# Nanobody substitutions against a Gordonia DUF3263 domain-containing protein

Target sequence: MAERVDWSRERGAMLAFAMHWAPYGGGDPEDIWITFGISARTYFLRLQALLNQALPAGVDDDTWRRLQQLCADRLTTDPEVA

Starting nanobody (VHH): EVQLVESGGGLVEAGGSLRLSCVASGLTFIDYVMAWFRQVPGQEREFVSHIRWNGGSTYYADSVKGRFTISRDNAKNAMYLQMNELKPDDTAVYYCAARHRGGYYSDKPKAYDFWGQGTQVTVSS

Here is the predicted structure of the unmutated complex.
Amino acid sequence: MAERVDWSRERGAMLAFAMHWAPYGGGDPEDIWITFGISARTYFLRLQALLNQALPAGVDDDTWRRLQQLCADRLTTDPEVA
Amino acid sequence: EVQLVESGGGLVEAGGSLRLSCVASGLTFIDYVMAWFRQVPGQEREFVSHIRWNGGSTYYADSVKGRFTISRDNAKNAMYLQMNELKPDDTAVYYCAARHRGGYYSDKPKAYDFWGQGTQVTVSS
């Protein structure tokens, strides 16, 4: 039987992707589609929801806040996302 | 060393067409968003168009929408600009530029890390 992917595995994959691409601007729609099979808008909305949760172990507060700002910027100012 | 080399510029009558090419070396081409800018002497470089790494997402300045088409061939490390219905206002030096993929749209020259030498396009009336 196929094993269900839960939110914890998806949360980990999204955070890893977000941290990998953060130095470059947070990820292209094309890379997001290849990785997650969703639109950039859907990805950043889900990432925003994840980033509104408690800071996970191993991630410092500055990194978390920078991801929050980047996500907000993509959702409000990027014509490929907004 | 990264090099971006433009070609295909020249003199053309208004209403005519030109196709610009940019060949890149010294970088992994698919890691880069490629863009065209243009510059008239005494003015800042103006954004023309960009194309993301797999060619699926393009963006154009309002002044060129419907007339210009950007494309890329990742096997040849090349980017192109098909310029149709040319106007005298399109006269400028056209620059190829590159920035690392993963970011959002930017029409600002300072967002781009690598630049070509430019190719002159002159549109006569």

The site on this Gordonia protein is rich in acidic residues. It combines helical positions (W21, Y24, P29, E30, D31, I34, R74) with two loop stretches, G25 to D28 and D78 to E80. Both chains are numbered sequentially, without an antibody numbering scheme.

In the starting binder's CDR2, R52 forms salt bridges with target D28 and E80, while W53 and N54 lie against the helix around target E30. In CDR3, H100 and R101 meet target Y24 and W21, and R101 also pairs with target D31. Binder G102 and G103 hydrogen-bond to the target backbone, and Y104 and Y105 cover target R74, D78 and P79.

All structures and binding outcomes here are computed, not measured. The starting design is the first lead.

## Trial 1: R101K, G102N, Y105N

Predicted binding after R101K, G102N and Y105N is sharply reduced. The variant has no reliable placement, so its new contacts are unknown. Lysine keeps the charge that pairs with target D31 but lacks arginine's flat guanidinium group, which may suit target W21. N105 gives up the ring beside target P79.

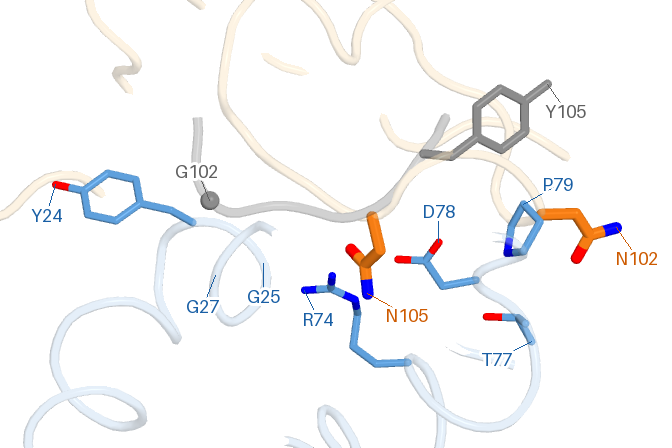
Y105N and G102N near target G25, G27 and P79, with old side chains gray, new ones orange and target residues blue. In every panel, a dashed line is a polar contact in that particular model; the description keeps to bonds found in a majority of the models.

## Trial 2: V33H, R101H, G103A

This mutant's modelled binding is greatly diminished, and its position is uncertain. Binder V33 has no consistent contact to lose. Histidine is shorter than R101 and mostly neutral, so the salt bridge to target D31 probably suffers. A103 adds a methyl group where the binder's backbone meets target Y24.

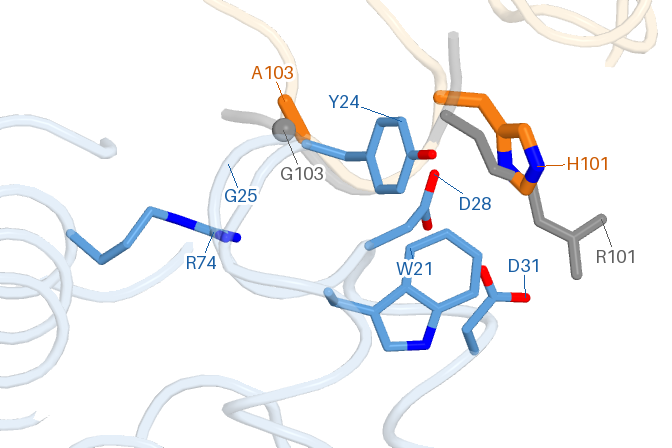
R101H and G103A near target W21, Y24 and D31.

## Trial 3: N54L, G102S, Y105R

The predicted effect of these substitutions is strongly unfavorable, with no dependable docking. L54 replaces a polar neighbor of target E30 with hydrocarbon, and R105 removes the ring from target P79. Even serine may crowd position 102, whose backbone bonds to target G26 and G27.

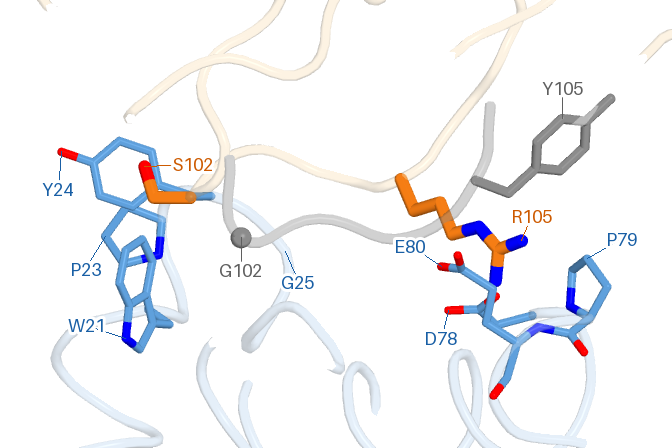
Y105R and G102S, overlaid on the earlier pose, near target Y24, G25 and P79.

## Trial 4: S57D, H100N, Y104E

This variant is expected to bind far less strongly than the current lead. Its placement is unresolved, but charge repulsion is plausible: binder S57 grazes target E30 and E80, Y104 touches target D78, and both become acids. N100 also loses the ring that rests against target Y24.

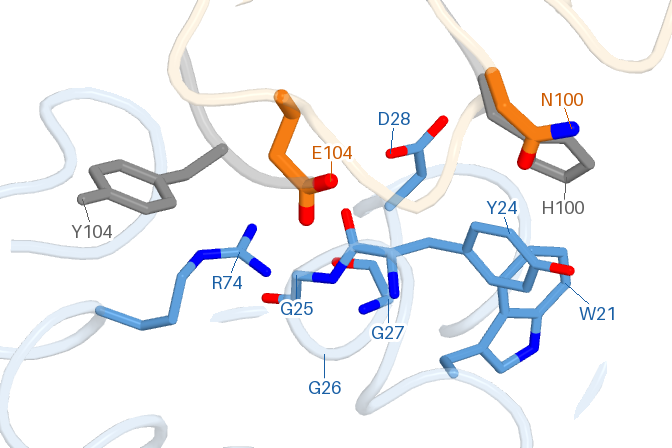
Y104E and H100N, overlaid on the earlier pose, near target Y24, D28 and R74.

## Trial 5: G55R, R101N, Y105V

Computed binding after these substitutions falls steeply, and no clear complex emerges. Asparagine cannot reproduce the R101 salt bridge to target D31, and valine offers target P79 less surface than tyrosine. R55 adds a positive charge, but at a position with no regular target contact.

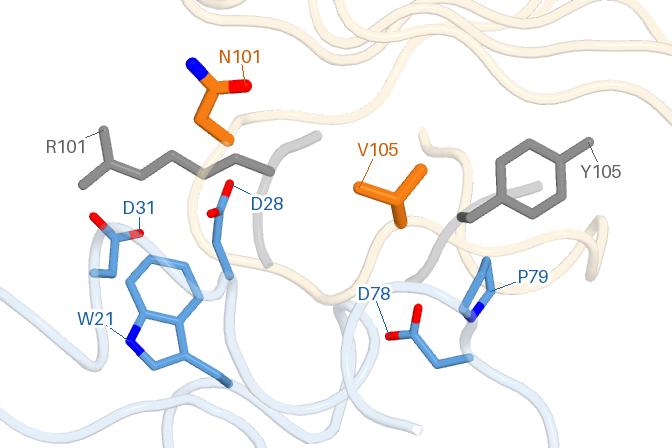
R101N and Y105V near target W21, D31 and P79.

## Trial 6: R52K, G56D, G102Y

The mutant's predicted binding is much weaker, with no settled orientation. Lysine may bridge target D28 and E80 less well than R52, and D56 puts an acid near target E30. Y102 brings a large ring into the close backbone pairing with target G26 and G27.

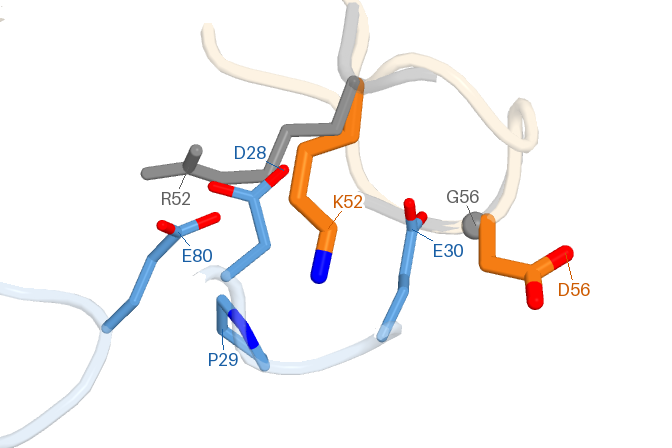
R52K and G56D, overlaid on the earlier pose, near target D28, E30 and E80.

## Trial 7: S57R, G102E, Y104F

The modelled effect is again heavily unfavorable, and the binder's placement is unreliable. R57 could in principle complement target E30 or E80, and F104 keeps the ring against target R74. E102 is the more obvious suspect, adding bulk and negative charge beside an acidic target loop.

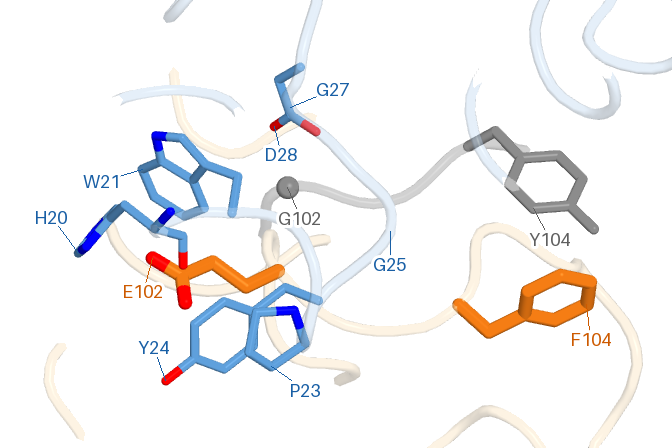
G102E and Y104F, overlaid on the earlier pose, near target Y24, G27 and D28.

## Trial 8: G56S, R101V, G103A

This variant is predicted to bind much less strongly than the current lead, and it finds no definite position. Valine lacks the reach and charge that R101 offers target W21 and D31. A103 may disturb the backbone bond to target Y24, while S56 alters only a marginal contact with target E30.

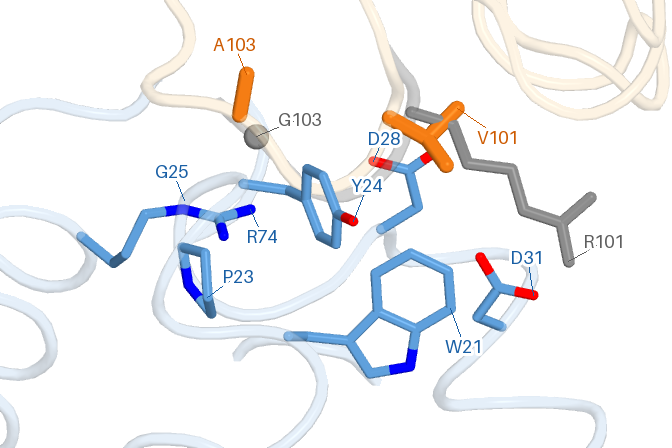
G103A and R101V, overlaid on the earlier pose, near target W21, Y24 and D31.

## Trial 9: R52L, G103L, Y104R

Predicted binding after these substitutions drops markedly, leaving no trustworthy arrangement. L52 cannot form the salt bridges to target D28 and E80. L103 adds bulk at the backbone contact with target Y24, and R104 risks repulsion from target R74, despite the nearby D78.

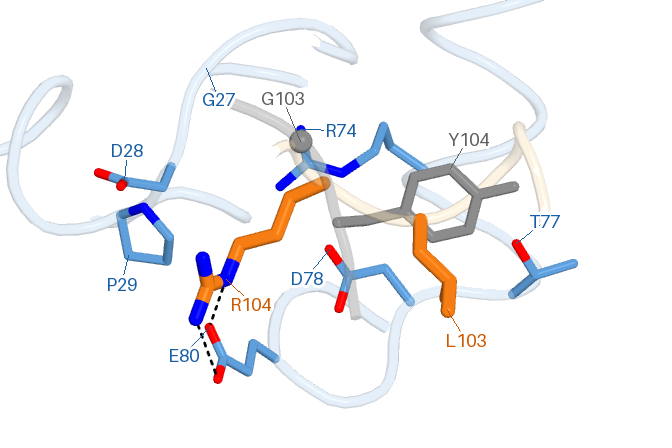
Y104R and G103L near target D28, R74 and D78.

## Trial 10: V33I, G56V, G103S

This mutant's computed binding is severely diminished, and its docking is uncertain. Binder positions 33 and 56 make little or no contact, which points toward G103 and its bond to target Y24. Glycine allows backbone angles that other residues resist, so either lost glycine could also alter a loop's shape.

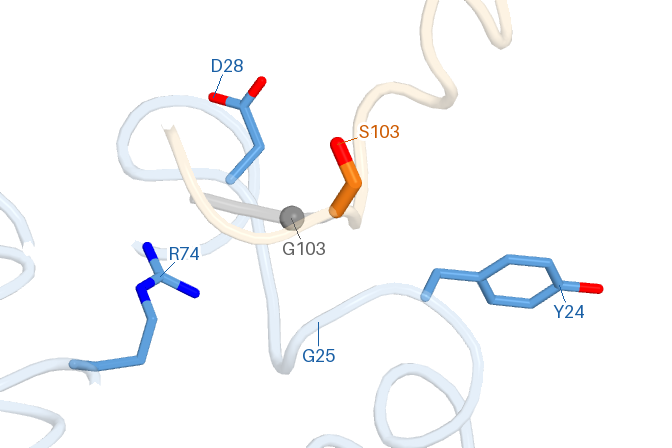
G103S near target Y24, G25 and D28.

## Trial 11: G55D, S57A, Y104F

The predicted effect is strongly unfavorable, with no credible placement. The old contacts explain this poorly, since binder G55 has no stable partner, S57 only brushes the target, and F104 retains its ring. D55 may strain CDR2 or be repelled by the acidic site.

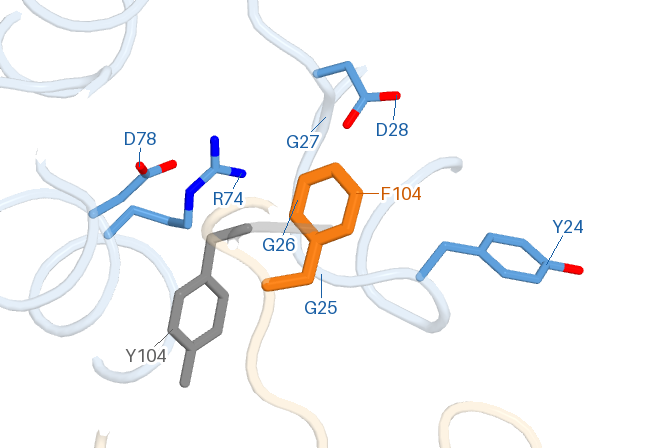
Y104F near target D28, R74 and D78.

## Trial 12: S57R, G102D, Y104R

This variant is expected to bind far more weakly than the current lead, and its orientation is unresolved. D102 places an acid at the backbone pairing with target G26 and G27, and R104 may again conflict with target R74. Any attraction between R57 and target E30 appears insufficient to compensate.

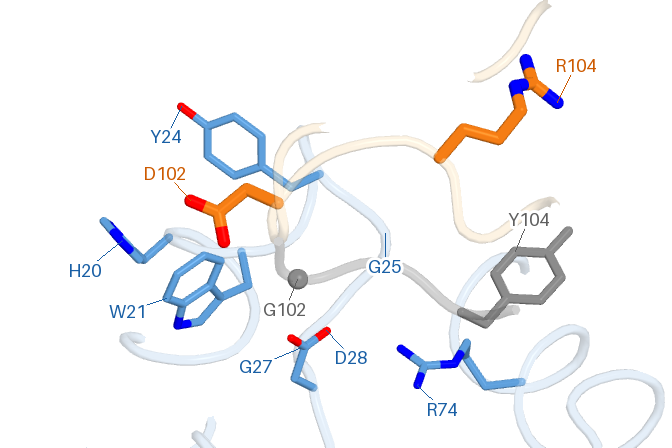
G102D and Y104R, overlaid on the earlier pose, near target G27, D28 and R74.

## Trial 13: N54Y, Y59F, Y104G

Predicted binding after N54Y, Y59F and Y104G is greatly improved. Y54 keeps the contact with target E30, and F59 gains one with target E80. G104 gives up tyrosine's contacts with target R74 and D78, and its backbone bonds to target D28.

The backbones of binder G102 and Y105 gain hydrogen bonds to target R74 and D78, respectively. Binder R52 trades its salt bridge to target D28 for one to E30 and no longer sits close to the like-charged R74. Binder W53 loses contact with target E30.

Removing the ring at 104 may let CDR3 settle closer, though no substitution is tested alone. All three carry forward as the current lead.

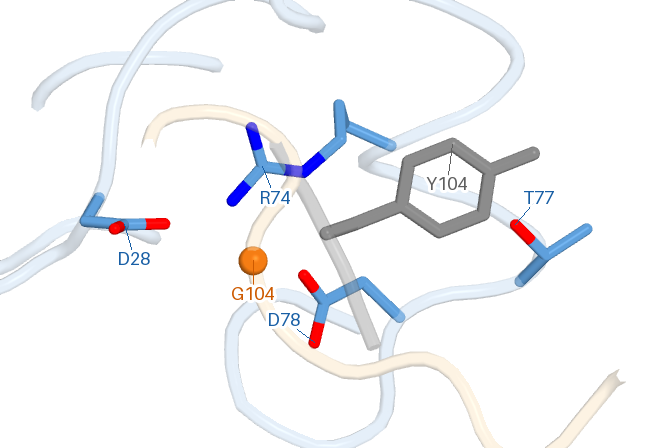
Y104G near target D28, R74 and D78.

## Trial 14: G102Y, G103Q, G104N

This mutant's modelled binding is greatly diminished, with no reliable placement. In the current lead, all three glycines bond through their backbones to target D28. G102 also engages target G26, G27 and R74, and G103 engages target Y24. Three added side chains probably obstruct this close approach.

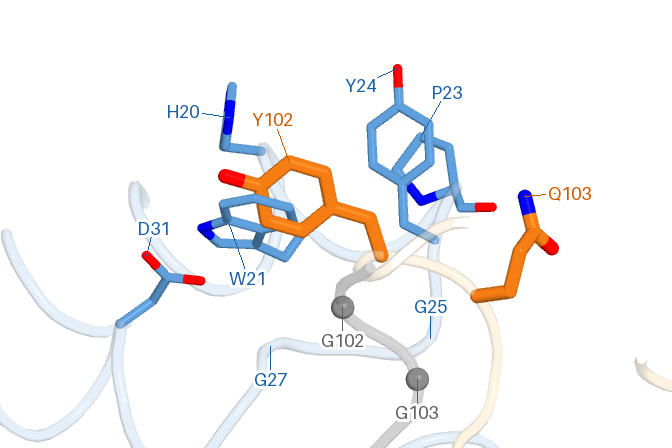
G102Y and G103Q, overlaid on the earlier pose, near target Y24, G25 and G27.

## Trial 15: Y54P, G102S, Y105L

The computed effect is heavily unfavorable, and the complex is poorly defined. Proline removes a backbone NH and restricts CDR2 beside target E30. S102 may disrupt the backbone bonding around target G26 and G27, while L105 takes the aromatic face away from target P79.

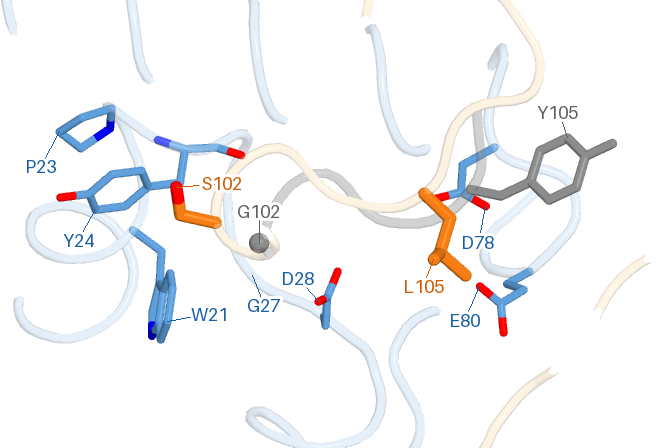
G102S and Y105L, overlaid on the earlier pose, near target G27, D28 and D78.

## Trial 16: F59Y, G104T, Y105F

This variant is predicted to bind more strongly than the current lead. T104 exchanges the backbone bond to target D28 for contact with target R74 and a hydrogen bond to D78, suggesting that a compact polar side chain fits here. F105 keeps both the backbone bond to target D78 and the contact with P79, so the hydroxyl seems dispensable. The restored Y59 touches target P79 instead of E80.

Binder H50 gains a hydrogen bond to target E80. R52 switches its salt bridge from target E30 back to D28 and again lies near R74, while G102 loses its bonds to target D28 and R74. The gain belongs to the set, which becomes the current lead.

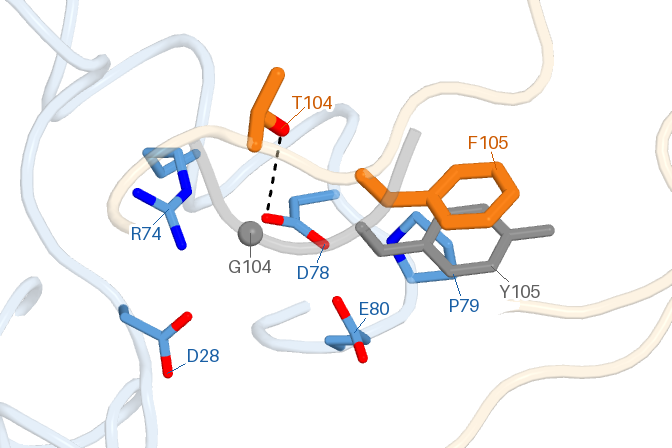
G104T and Y105F near target R74, D78 and P79.

## Trial 17: S57R, Y59F, F105Y

Predicted binding after S57R, Y59F and F105Y is sharply reduced. R57 forms a salt bridge with target E30, but at the expense of serine's backbone and side-chain hydrogen bonds to it. F59 loses target P79, and Y105 leaves target D78 and P79 for D28, P29 and E30.

Binder H50 loses target E80, and R52 trades target D28 for E30. Binder W53 and G102 gain bonds to target D28, but the interface seems to have shifted away from the D78 to E80 loop. Because F59 and Y105 both appear in the successful trial 13, R57 or the combination with T104 is the likelier cause. The current lead stays.

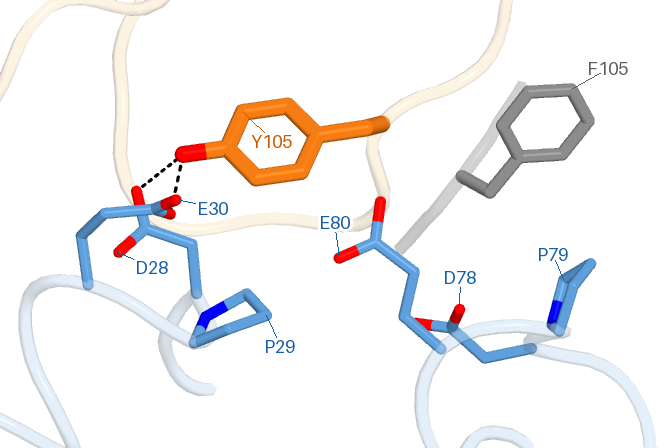
F105Y near target D28, P29, E30 and P79.

## The best design

The trial 16 design is best overall, differing from the start by N54Y, Y104T and Y105F. Its predicted binding is far better than the start's, and its modelled interface is moderately confident.

Final sequence: EVQLVESGGGLVEAGGSLRLSCVASGLTFIDYVMAWFRQVPGQEREFVSHIRWYGGSTYYADSVKGRFTISRDNAKNAMYLQMNELKPDDTAVYYCAARHRGGTFSDKPKAYDFWGQGTQVTVSS

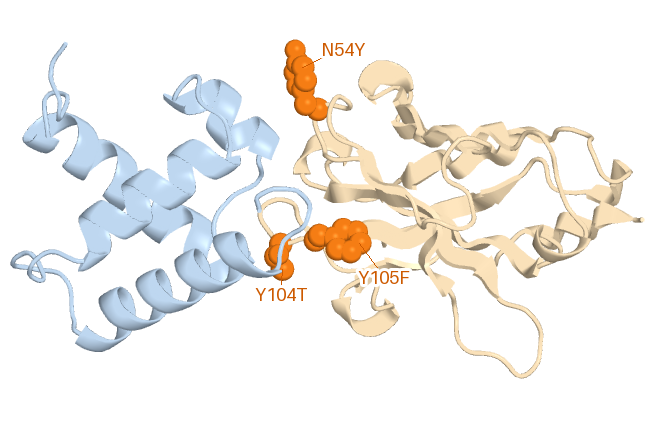
The whole final complex, with the target pale blue, the binder pale orange and side chains that differ from the start as orange spheres.

## What this target wants from a binder

In CDR3, the predictions favor glycines at 102 and 103, pairing with the backbone of target Y24, G26 and G27. They favor H100 against target Y24 and an arginine at 101 that reaches target W21 and D31. Position 104 does best with a small residue, such as threonine beside target R74 and D78, and position 105 with an aromatic ring on target P79.

In CDR2, they favor R52 between target D28 and E80, H50 bonding to E80, W53 against target D31 and I34, and Y59 beside P79. Binder residues 53 to 57, including Y54 and the small S57, hold target E30 through backbone hydrogen bonds.

The predictions disfavor side chains at 102 or 103, replacing R52 or R101, and adding acids near this acidic site. Extra arginines bring no predicted gain in any combination tried, so precise hydrogen bonding appears to matter more than net charge. Since every trial changes three residues, these preferences are inferences from combinations.